Substitutions in a nanobody designed against a DUF1929 domain-containing protein

The target is a DUF1929 domain-containing protein, with the sequence: MISVLNFVELENRVVSVTYRNLMVKAKVVLVDRASGTQLADPVTTITSPMPVGSLRIRLPASVKPGTYFLMALNGHGDHVAKSAEFEIA

The starting binder, a nanobody numbered sequentially along its chain, is: EVQLVESGGGVVQPGGSLRLSCAASGFTLRDHLMSWVRQAPGKGPEWVSAISMSRGRTYYADSVKGRFTISRDNSKNTLYLQMNSLRPEDTALYYCAKDKDVSNPDDKPISSQGTLVTVSS

Here is the predicted structure of the unmutated complex.
């Protein structure tokens, strides 16, 4: 079973992302591409997954401009999916 | 109060066309990423197409590119899927889905009940 973050788009500090095969307690995190730094808190933890779904993510005010991507982690902390990059202004 | 109601399914021969509609109430459709999802008999759900928020960029699964077109009419708060050149493999229950707001833990994934499309000679 392969986890996927399909497409990602940012508009007005809202990130939209589609996913497939994320498990309960999977975490979706925001990663700064330049530093490789994962933000301390996950953007969300999946509690009621669908086999196919999408997320609406309002970016925290603390997120600085730069290039980012989303990463999905399973319950063991393994990286199971990575989105395309997007720019935060 | 949030509701999605779809229509337009039916039986069609290979090579035919159908247009699905999904009427939204309780929210403004263009403020959300909207998707069409299908589930063939005995298989798991498959993402088909999505349309982004106000910019309205469209995305398609490879299996439907060039044949299906997602669109919306913001004045009617309605999402559409135009399906052309239909194949037997497109036979499935089709439903539309709204994104989940990650900032609201009580927000549940919302989808319509589904409309059956059967492509058979």
């Amino acid at each position: 079973m392969i986890s996927v973050l399909n497409f990602v788009e940012l508009e007005n500090r809202v990130v939209s992302v589609t996913y497939r095969n994320l498990m309960v307690k999977a975490k979706v995190v925001l990663v700064d591409r330049a530093s490789g730094t994962q933000l301390a808190d996950p953007v969300t933890t999946i509690t009621s997954p669908m086999p196919v779904g999408s997320l609406r993510i309002r970016l925290p005010a603390s997120v600085k401009p730069g290039t980012y991507f989303l990463m999905a982690l399973n319950g063991h902390g393994d990286h199971v999916a990575k989105s395309a990059e997007f720019e935060i202004a | 109060e949030v509701q999605l109601v779809e229509s337009g399914g039916g039986v069609v021969q290979p090579g035919g066309s159908l247009r699905l509609s999904c009427a939204a109430s309780g929210f403004t459709l263009r403020d959300h990423l909207m998707s069409w999802v299908r589930q063939a008999p005995g298989k798991g759900p498959e993402w088909v197409s999505a349309i982004s928020m106000s910019r309205g960029r469209t995305y398609y699964a490879d299996s439907v590119k060039g044949r299906f077109t997602i669109s919306r009419d913001n004045s009617k708060n309605t999402l559409y899927l135009q399906m052309n050149s239909l194949r037997p493999e497109d036979t499935a229950l089709y439903y539309c889905a709204k994104d989940k707001d990650v900032s609201n833990p009580d927000d549940k994934p919302i989808s319509s009940q589904g409309t059956l499309v059967t492509v058979s000679s």

All structures and effects on binding described here are computed predictions, not laboratory measurements.

1. The first round changes binder Val102 to Asp. The valine rests against target Thr44, Leu55, Arg56 and Ile57, with a backbone hydrogen bond to Arg56. Computed binding goes down, so the starting design remains the parent sequence. Aspartate keeps the backbone bond and hydrogen-bonds to Thr44 but no longer packs against Leu55, suggesting that a charge suits this partly hydrophobic patch poorly.

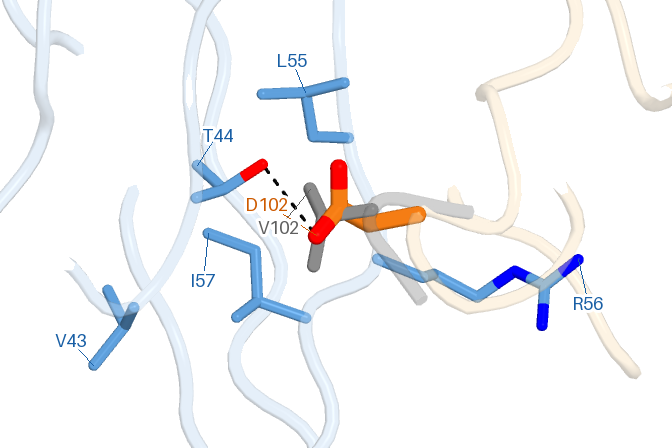
Binder Val102 to Asp, with the old side chain gray, the new one orange, and target residues including Thr44, Leu55, Arg56 and Ile57 blue. Dashes in these pictures mark polar contacts in a single prediction; the text follows the consensus of the predictions, so the two can differ.

2. Three binder substitutions come together: Leu33 to Val, Arg55 to Tyr and Arg57 to Asn. Leu33 touches target Ser16, Arg55 contacts target Glu11, and Arg57 forms a salt bridge with target Glu9. The variant is a far poorer predicted binder and is dropped. It cannot be placed reliably on the target. Removing positive charges beside the glutamates may contribute, although no substitution is isolated.

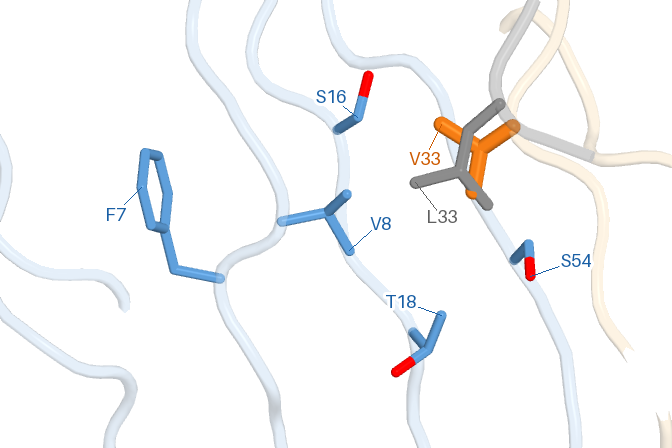
Binder Leu33 to Val, with target Phe7, Ser16 and Thr18.

3. This round changes binder Leu33 to Arg and Asp106 to Arg. The leucine lies against target Ser16, while the aspartate has no lasting contact. Computed binding goes up, and both substitutions enter the parent sequence. Arg33 packs against target Phe7 and Ser16 and hydrogen-bonds to their backbones, whereas Arg106 finds no stable partner. The reach and hydrogen-bond donors of Arg33 offer the likelier explanation, though the change in overall charge may also matter.

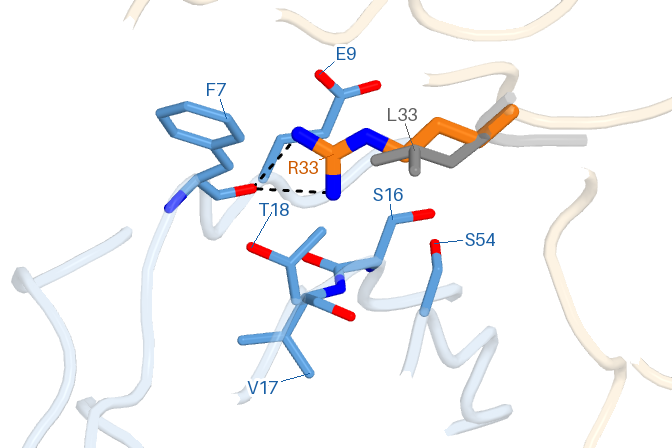
Binder Leu33 to Arg, with target Phe7, Glu9, Ser16 and Thr18.

4. The binder substitutions are Arg33 to Phe, Val102 to Pro and Lys108 to Tyr. Arg33 bonds to the target backbone at Phe7 and Ser16, Val102 does so at Arg56, and Lys108 makes no persistent contact. The combination is predicted to be strongly deleterious and is discarded. No dependable complex emerges, but phenylalanine's side chain and proline's backbone cannot donate hydrogen bonds, so both attachment points may suffer.

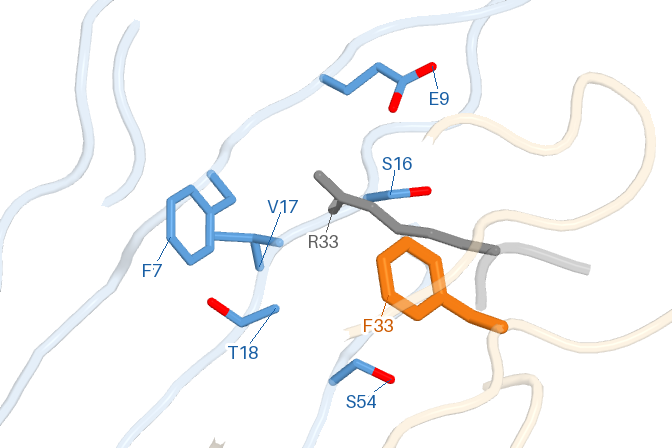
Binder Arg33 to Phe, near target Phe7, Glu9 and Ser16.

5. Binder Met53 to Leu is paired with Val102 to Pro. Both original residues touch target Arg56, and the valine also meets target Thr44, Leu55 and Ile57. Computed binding goes down sharply, leaving the parent sequence unchanged. The binding geometry is uncertain. Proline, shared with the previous round, is a plausible cause in this background, but the leucine's effect cannot be separated from it.

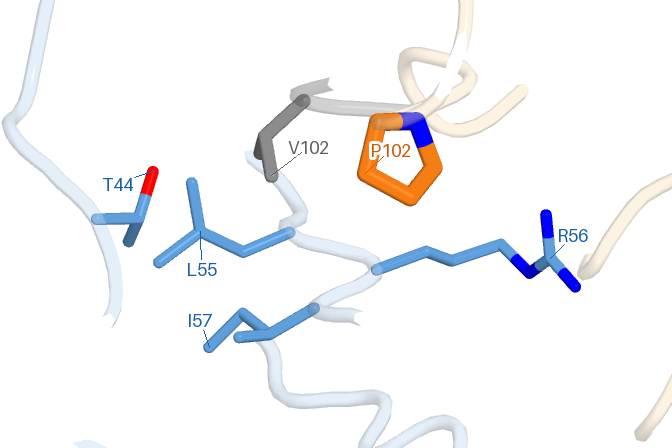
Binder Val102 to Pro, with target Thr44, Leu55, Arg56 and Ile57.

6. The next round combines binder Arg57 to Tyr, Tyr59 to Arg and Asp99 to Asn. Arg57 grazes target Glu9, Tyr59 hydrogen-bonds to that glutamate and leans on target Phe7, and Asp99 forms a salt bridge with target Arg56. The variant is far inferior by the score and is set aside. Its contacts cannot be assigned with confidence. Losing the charge at 99 or the aromatic ring at 59 could each be responsible.

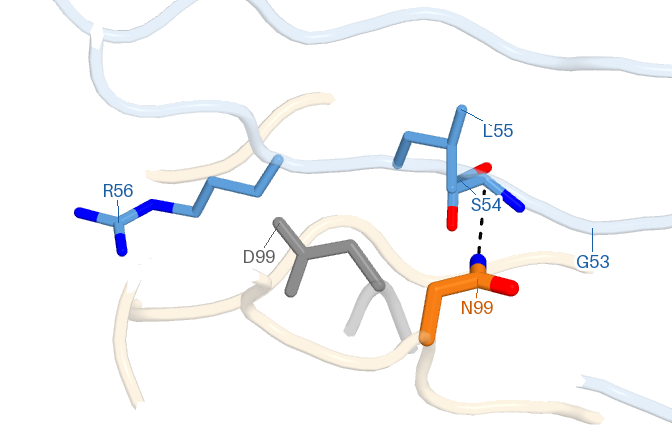
Binder Asp99 to Asn, beside target Ser54, Leu55 and Arg56.

7. Binder Lys100 to Trp is tested alone. The lysine engages the target through backbone hydrogen bonds to Ser54 and Arg56. The substitution is predicted to be neutral and is not retained. Tryptophan preserves those bonds and adds packing against target Tyr19, Ser48, Gly53, Ser54 and Leu55. Losses elsewhere may offset this, including the hydrogen bond from binder Trp47 to the backbone of target Tyr19.

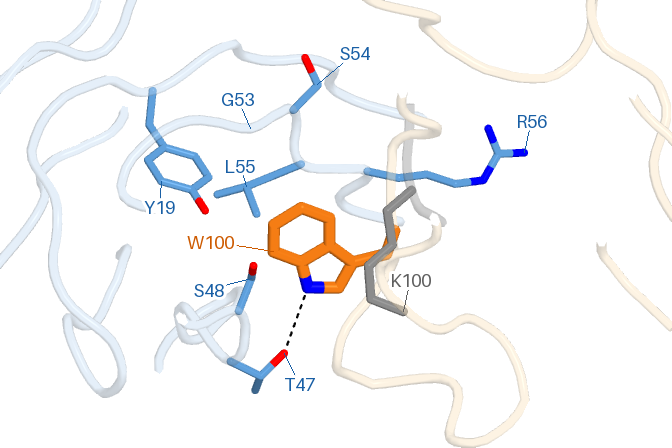
Binder Lys100 to Trp, among target Tyr19, Ser48, Ser54 and Leu55.

8. Binder Val102 to Pro is now the only substitution, at a residue that packs along target Leu55 to Ile57 and pairs with the backbone of Arg56. The result is a much poorer predicted binder, and valine stays. No trustworthy placement is found. Proline alone is therefore enough to disrupt this parent sequence in the prediction, probably because its arrangement relies on a backbone NH at 102, which proline lacks.

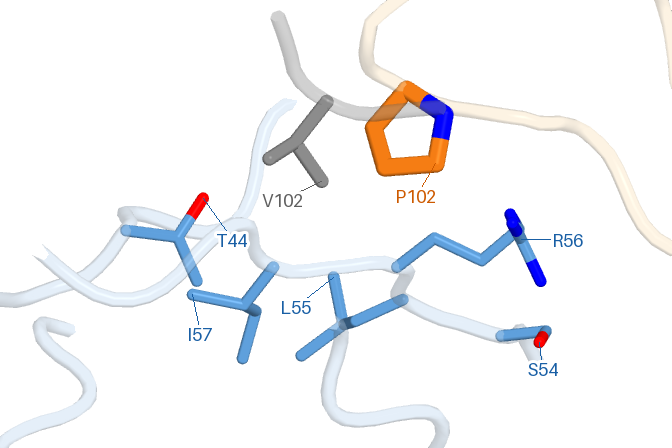
Binder Val102 to Pro, with target Thr44 and Ser54 through Ile57.

9. Binder Val102 to Pro is joined by Ser103 to Asp. The valine holds its backbone bond to target Arg56, while the serine has no consistent partner. Computed binding again goes down steeply, and neither is kept. The model settles on no clear complex, so the neighbouring aspartate apparently cannot compensate for proline in this setting.

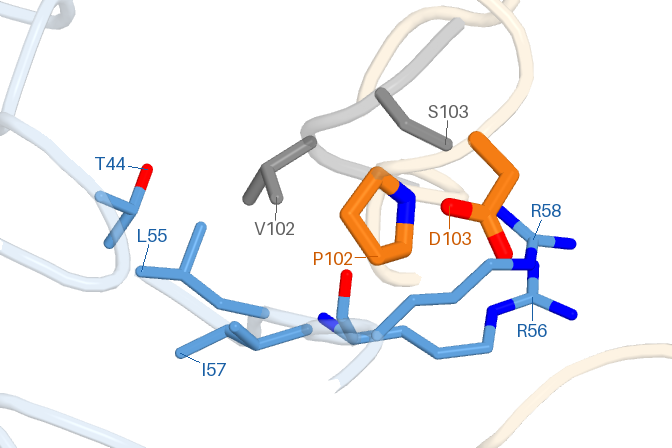
Binder Val102 to Pro and Ser103 to Asp, overlaid on the parent's pose, with target Thr44, Arg56 and Arg58.

10. This round changes binder Arg33 to Phe, Asn104 to Asp and Arg106 to Asp. Only Arg33 has stable target contacts, at Phe7 and Ser16. The variant is inferior by the score and is not adopted. Phenylalanine spreads over target Phe7, Glu9, Ser16, Val17 and Thr18 but makes no hydrogen bonds. Packing seems an incomplete replacement for polar contacts here, although the added negative charge could share responsibility.

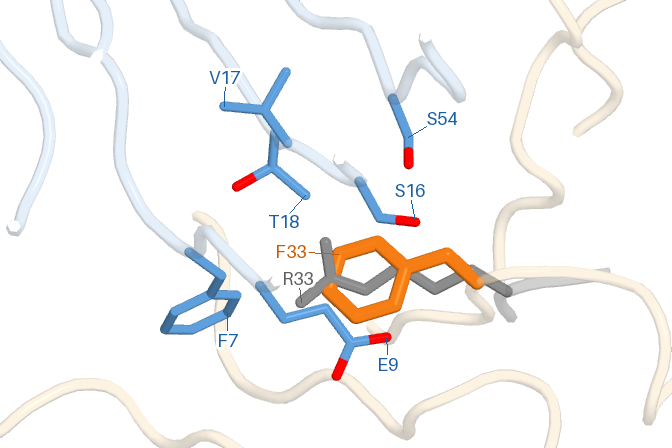
Binder Arg33 to Phe, with target Phe7, Glu9 and Ser16 through Thr18.

11. Binder Ser54 to Arg, Lys100 to Trp and Ser103 to Asp are introduced together. Binder Ser54 brushes target Glu11, Lys100 pairs with the backbone of target Ser54 and Arg56, and Ser103 lacks a regular contact. The set is predicted to be beneficial and becomes the parent sequence. Trp100 keeps the backbone bonds and packs against target Thr45, Thr47 and Leu55. Asp103 forms a salt bridge with target Arg58, while Arg54 only skims target Glu11 and Asn12. Binder Arg33 also gains a salt bridge to target Glu9 and a hydrogen bond to target Thr18. Since tryptophan alone is neutral in round 7, the gain presumably requires at least one of its companions.

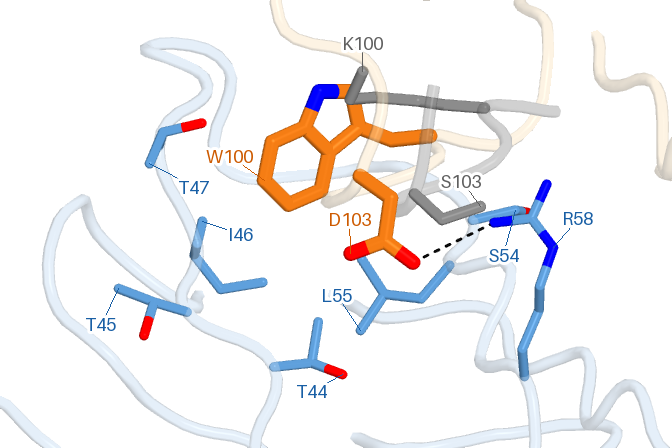
Binder Lys100 to Trp and Ser103 to Asp, with target Thr45, Thr47, Leu55 and Arg58.

12. Binder Val102 to Ala shortens a residue that now packs only against target Thr44 and no longer has its backbone bond to target Arg56. Computed binding is essentially unchanged, and the parent sequence stands. Alanine makes glancing contact with target Thr44 and Thr45, and binder Asp101 and Asp103 lose their salt bridges to target Arg58. Neither those bridges nor valine's extra bulk appears essential here.

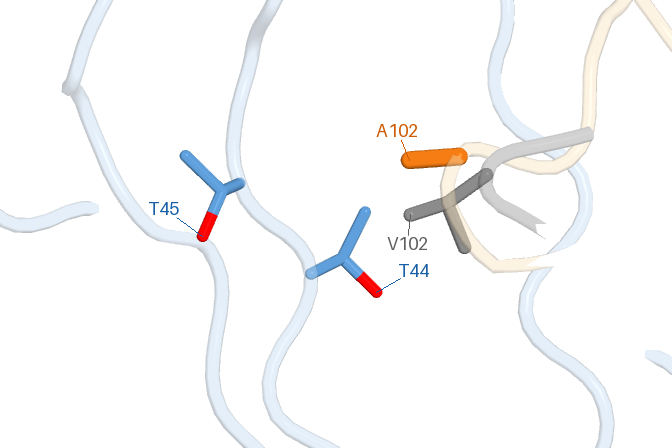
Binder Val102 to Ala, beside target Thr44 and Thr45.

13. The binder substitutions are His32 to Tyr, Trp100 to Gln and Arg106 to Asp. His32 touches target Arg56, Trp100 covers target Thr45, Thr47 and Leu55, and Arg106 has no fixed partner. By the score the variant is far inferior, and it is rejected. Tyr32 still meets Arg56, and Gln100 keeps the backbone bonds but loses the packing. Binder Val102 regains its backbone bond to target Arg56, while binder Asp99 loses its salt bridge there. Removing the large indole ring is a likely cause, though not an isolated one.

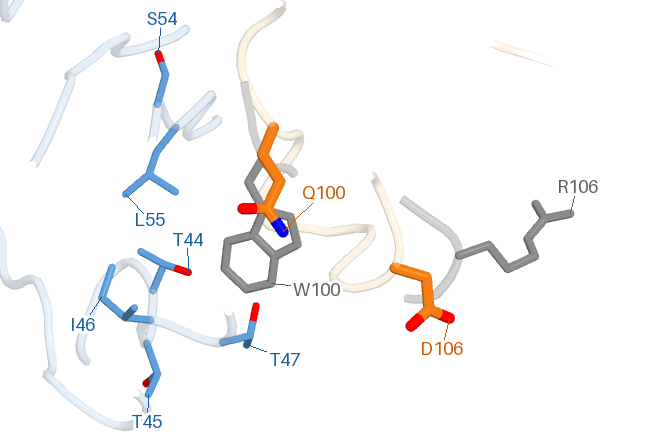
Binder Trp100 to Gln and Arg106 to Asp, with target Thr45, Thr47 and Leu55.

14. Binder Arg33 to Phe accompanies Asp101 to Ser. Arg33 makes polar contacts with target Phe7, Glu9 and Thr18, while Asp101 touches target Arg56 and forms a salt bridge with target Arg58. Computed binding goes down markedly, and the pair is abandoned. Phe33 offers only packing, against target Phe7, Ser16, Val17 and Thr18, and Ser101 hydrogen-bonds to the Arg56 backbone. As in round 10, losing the arginine's polar network probably contributes.

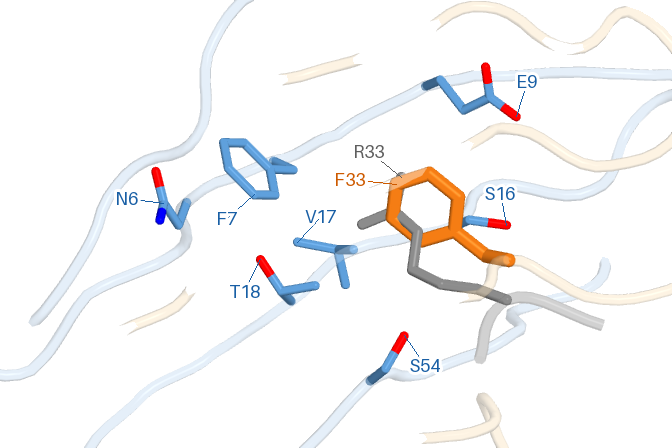
Binder Arg33 to Phe, among target Phe7, Glu9, Ser16 and Thr18.

15. This round changes binder Asp99 to Ser and Ile110 to Met. Asp99 lies against target Ser54 and pairs its charge with target Arg56, and Ile110 contacts target Met50. The substitutions are predicted to be highly deleterious and are not carried forward. No reliable structure shows the new contacts. Together with round 6, this suggests that the negative charge at 99 matters, although neither round changes it alone.

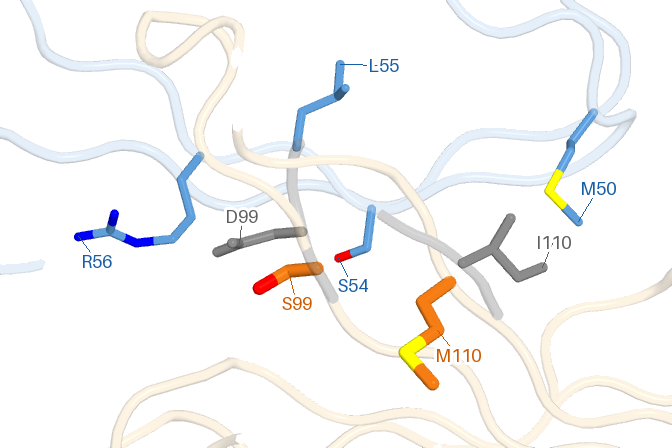
Binder Asp99 to Ser and Ile110 to Met, with target Met50, Ser54 and Arg56.

16. Binder Val102 to Pro is tested in the current parent sequence, where the valine touches only target Thr44. The variant is a better predicted binder, and proline is adopted. Its ring packs against target Thr44 and Leu55, and binder Arg54 gains a backbone hydrogen bond to target Glu11, although the salt bridges to target Arg58 disappear. The contrast with round 8 probably arises from the substitutions of round 11. With the backbone bond at 102 already gone, proline has little to disrupt and may add packing and loop rigidity.

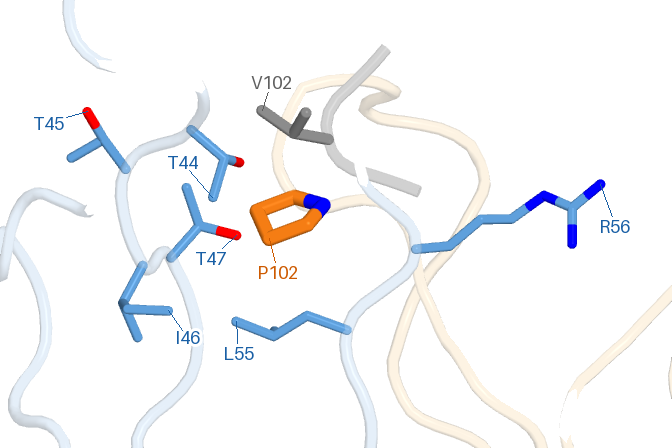
Binder Val102 to Pro, with target Thr44, Thr45, Leu55 and Arg56.

17. Binder Arg33 to Gln, Arg55 to Tyr and Asp101 to Leu are combined. Arg33 bonds to target Phe7, Glu9 and Thr18, Arg55 contacts target Glu11, and Asp101 rests on target Arg56. Computed binding goes down, so the parent sequence is kept. Gln33 contacts target Val8 and Ser54, Tyr55 touches Glu11 without the former backbone bond, and Leu101 packs against target Arg56 and Ile57. The shorter, uncharged glutamine cannot reproduce the salt bridge to Glu9, which may explain part of the decline.

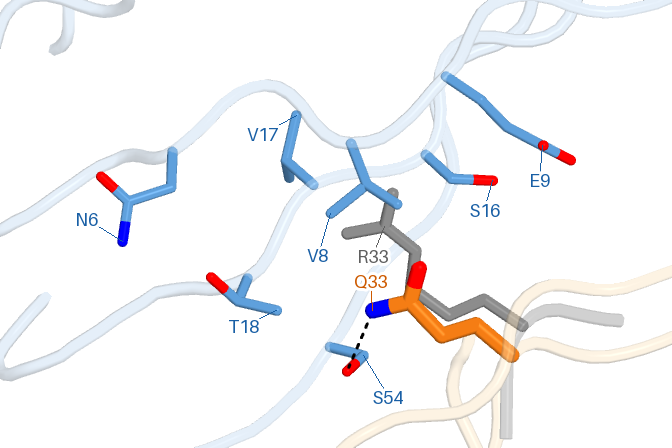
Binder Arg33 to Gln, with target Val8, Glu9, Thr18 and Ser54.

18. Binder Asp103 to Ser replaces a side chain that now packs against and hydrogen-bonds to target Thr44. The substitution is predicted to be neutral, and aspartate remains. Serine only grazes Thr44, so the hydrogen bond and charge at 103 seem to contribute little in this parent sequence.

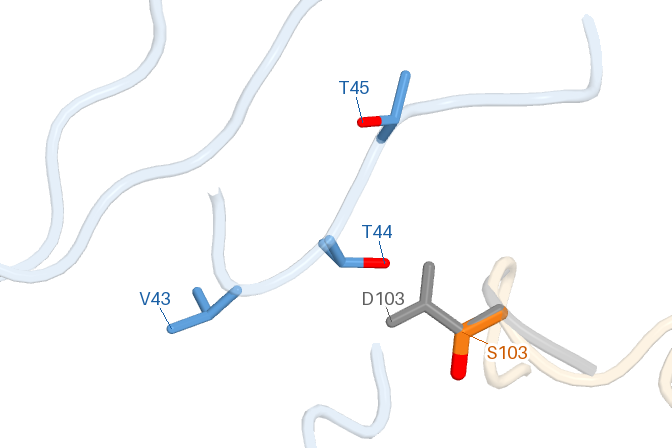
Binder Asp103 to Ser, beside target Val43, Thr44 and Thr45.

19. Binder Met53 to Leu alters a residue lying against target Glu11 and Val14. Computed binding stays about level, and methionine is retained. Leucine keeps the Glu11 contact but not the one with Val14, while binder Ser52 gains a hydrogen bond to target Glu9. Either hydrophobic side chain appears adequate here.

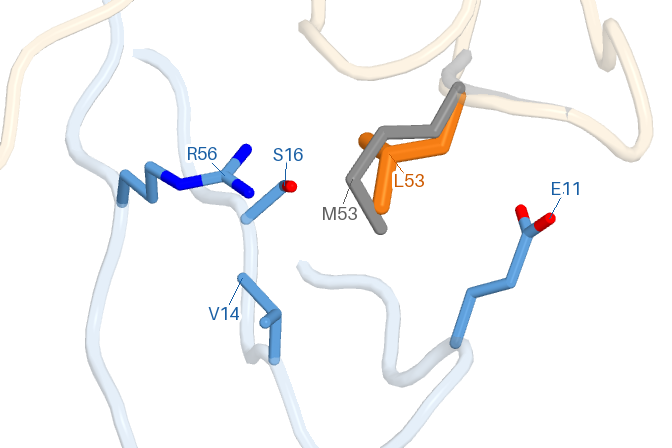
Binder Met53 to Leu, with target Glu11, Val14, Ser16 and Arg56.

The best design overall comes from round 16 and is a far better predicted binder than the start, with a confidently modelled interface. It carries Leu33 to Arg, Ser54 to Arg, Lys100 to Trp, Val102 to Pro, Ser103 to Asp and Asp106 to Arg.

Its sequence is: EVQLVESGGGVVQPGGSLRLSCAASGFTLRDHRMSWVRQAPGKGPEWVSAISMRRGRTYYADSVKGRFTISRDNSKNTLYLQMNSLRPEDTALYYCAKDWDPDNPRDKPISSQGTLVTVSS

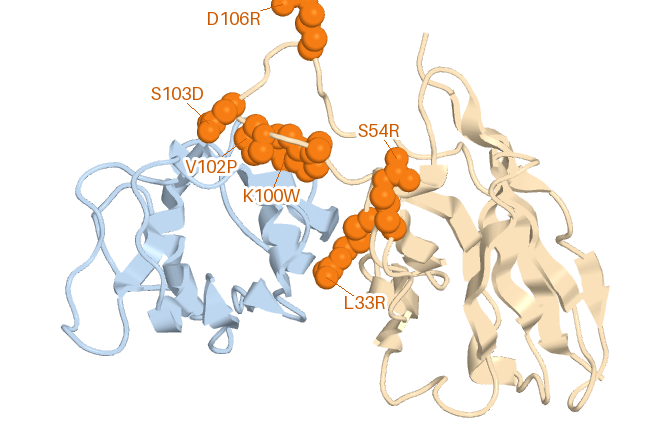
The whole final complex, with the target pale blue, the binder pale orange and side chains that differ from the start as orange spheres.

The predictions favor a binder that engages two main regions of this target. Around target Phe7, Glu9, Ser16 and Thr18, they favor a long, positive hydrogen-bond donor at binder position 33, supported by binder Trp47 and Tyr59 against Phe7. Every variant that replaces Arg33 is a poorer predicted binder, although each also carries other substitutions.

Along the target strand from Ser54 to Arg56, the predictions favor an acidic residue at binder position 99 and backbone pairing at 100, where tryptophan also reaches target Tyr19, Thr47, Ser48 and Leu55. Binder Val37, Pro45 and Pro109 add untested hydrophobic contacts around target Met50 to Val52, while binder positions 53 and 103 tolerate modest changes.

At binder position 102, the predictions favor a compact nonpolar side chain, with proline beneficial only where that residue's backbone no longer bonds to target Arg56. They argue against proline or aspartate at 102 while that bond is present, and against combinations that remove the charge at 33 or 99 or the established aromatic packing at 100.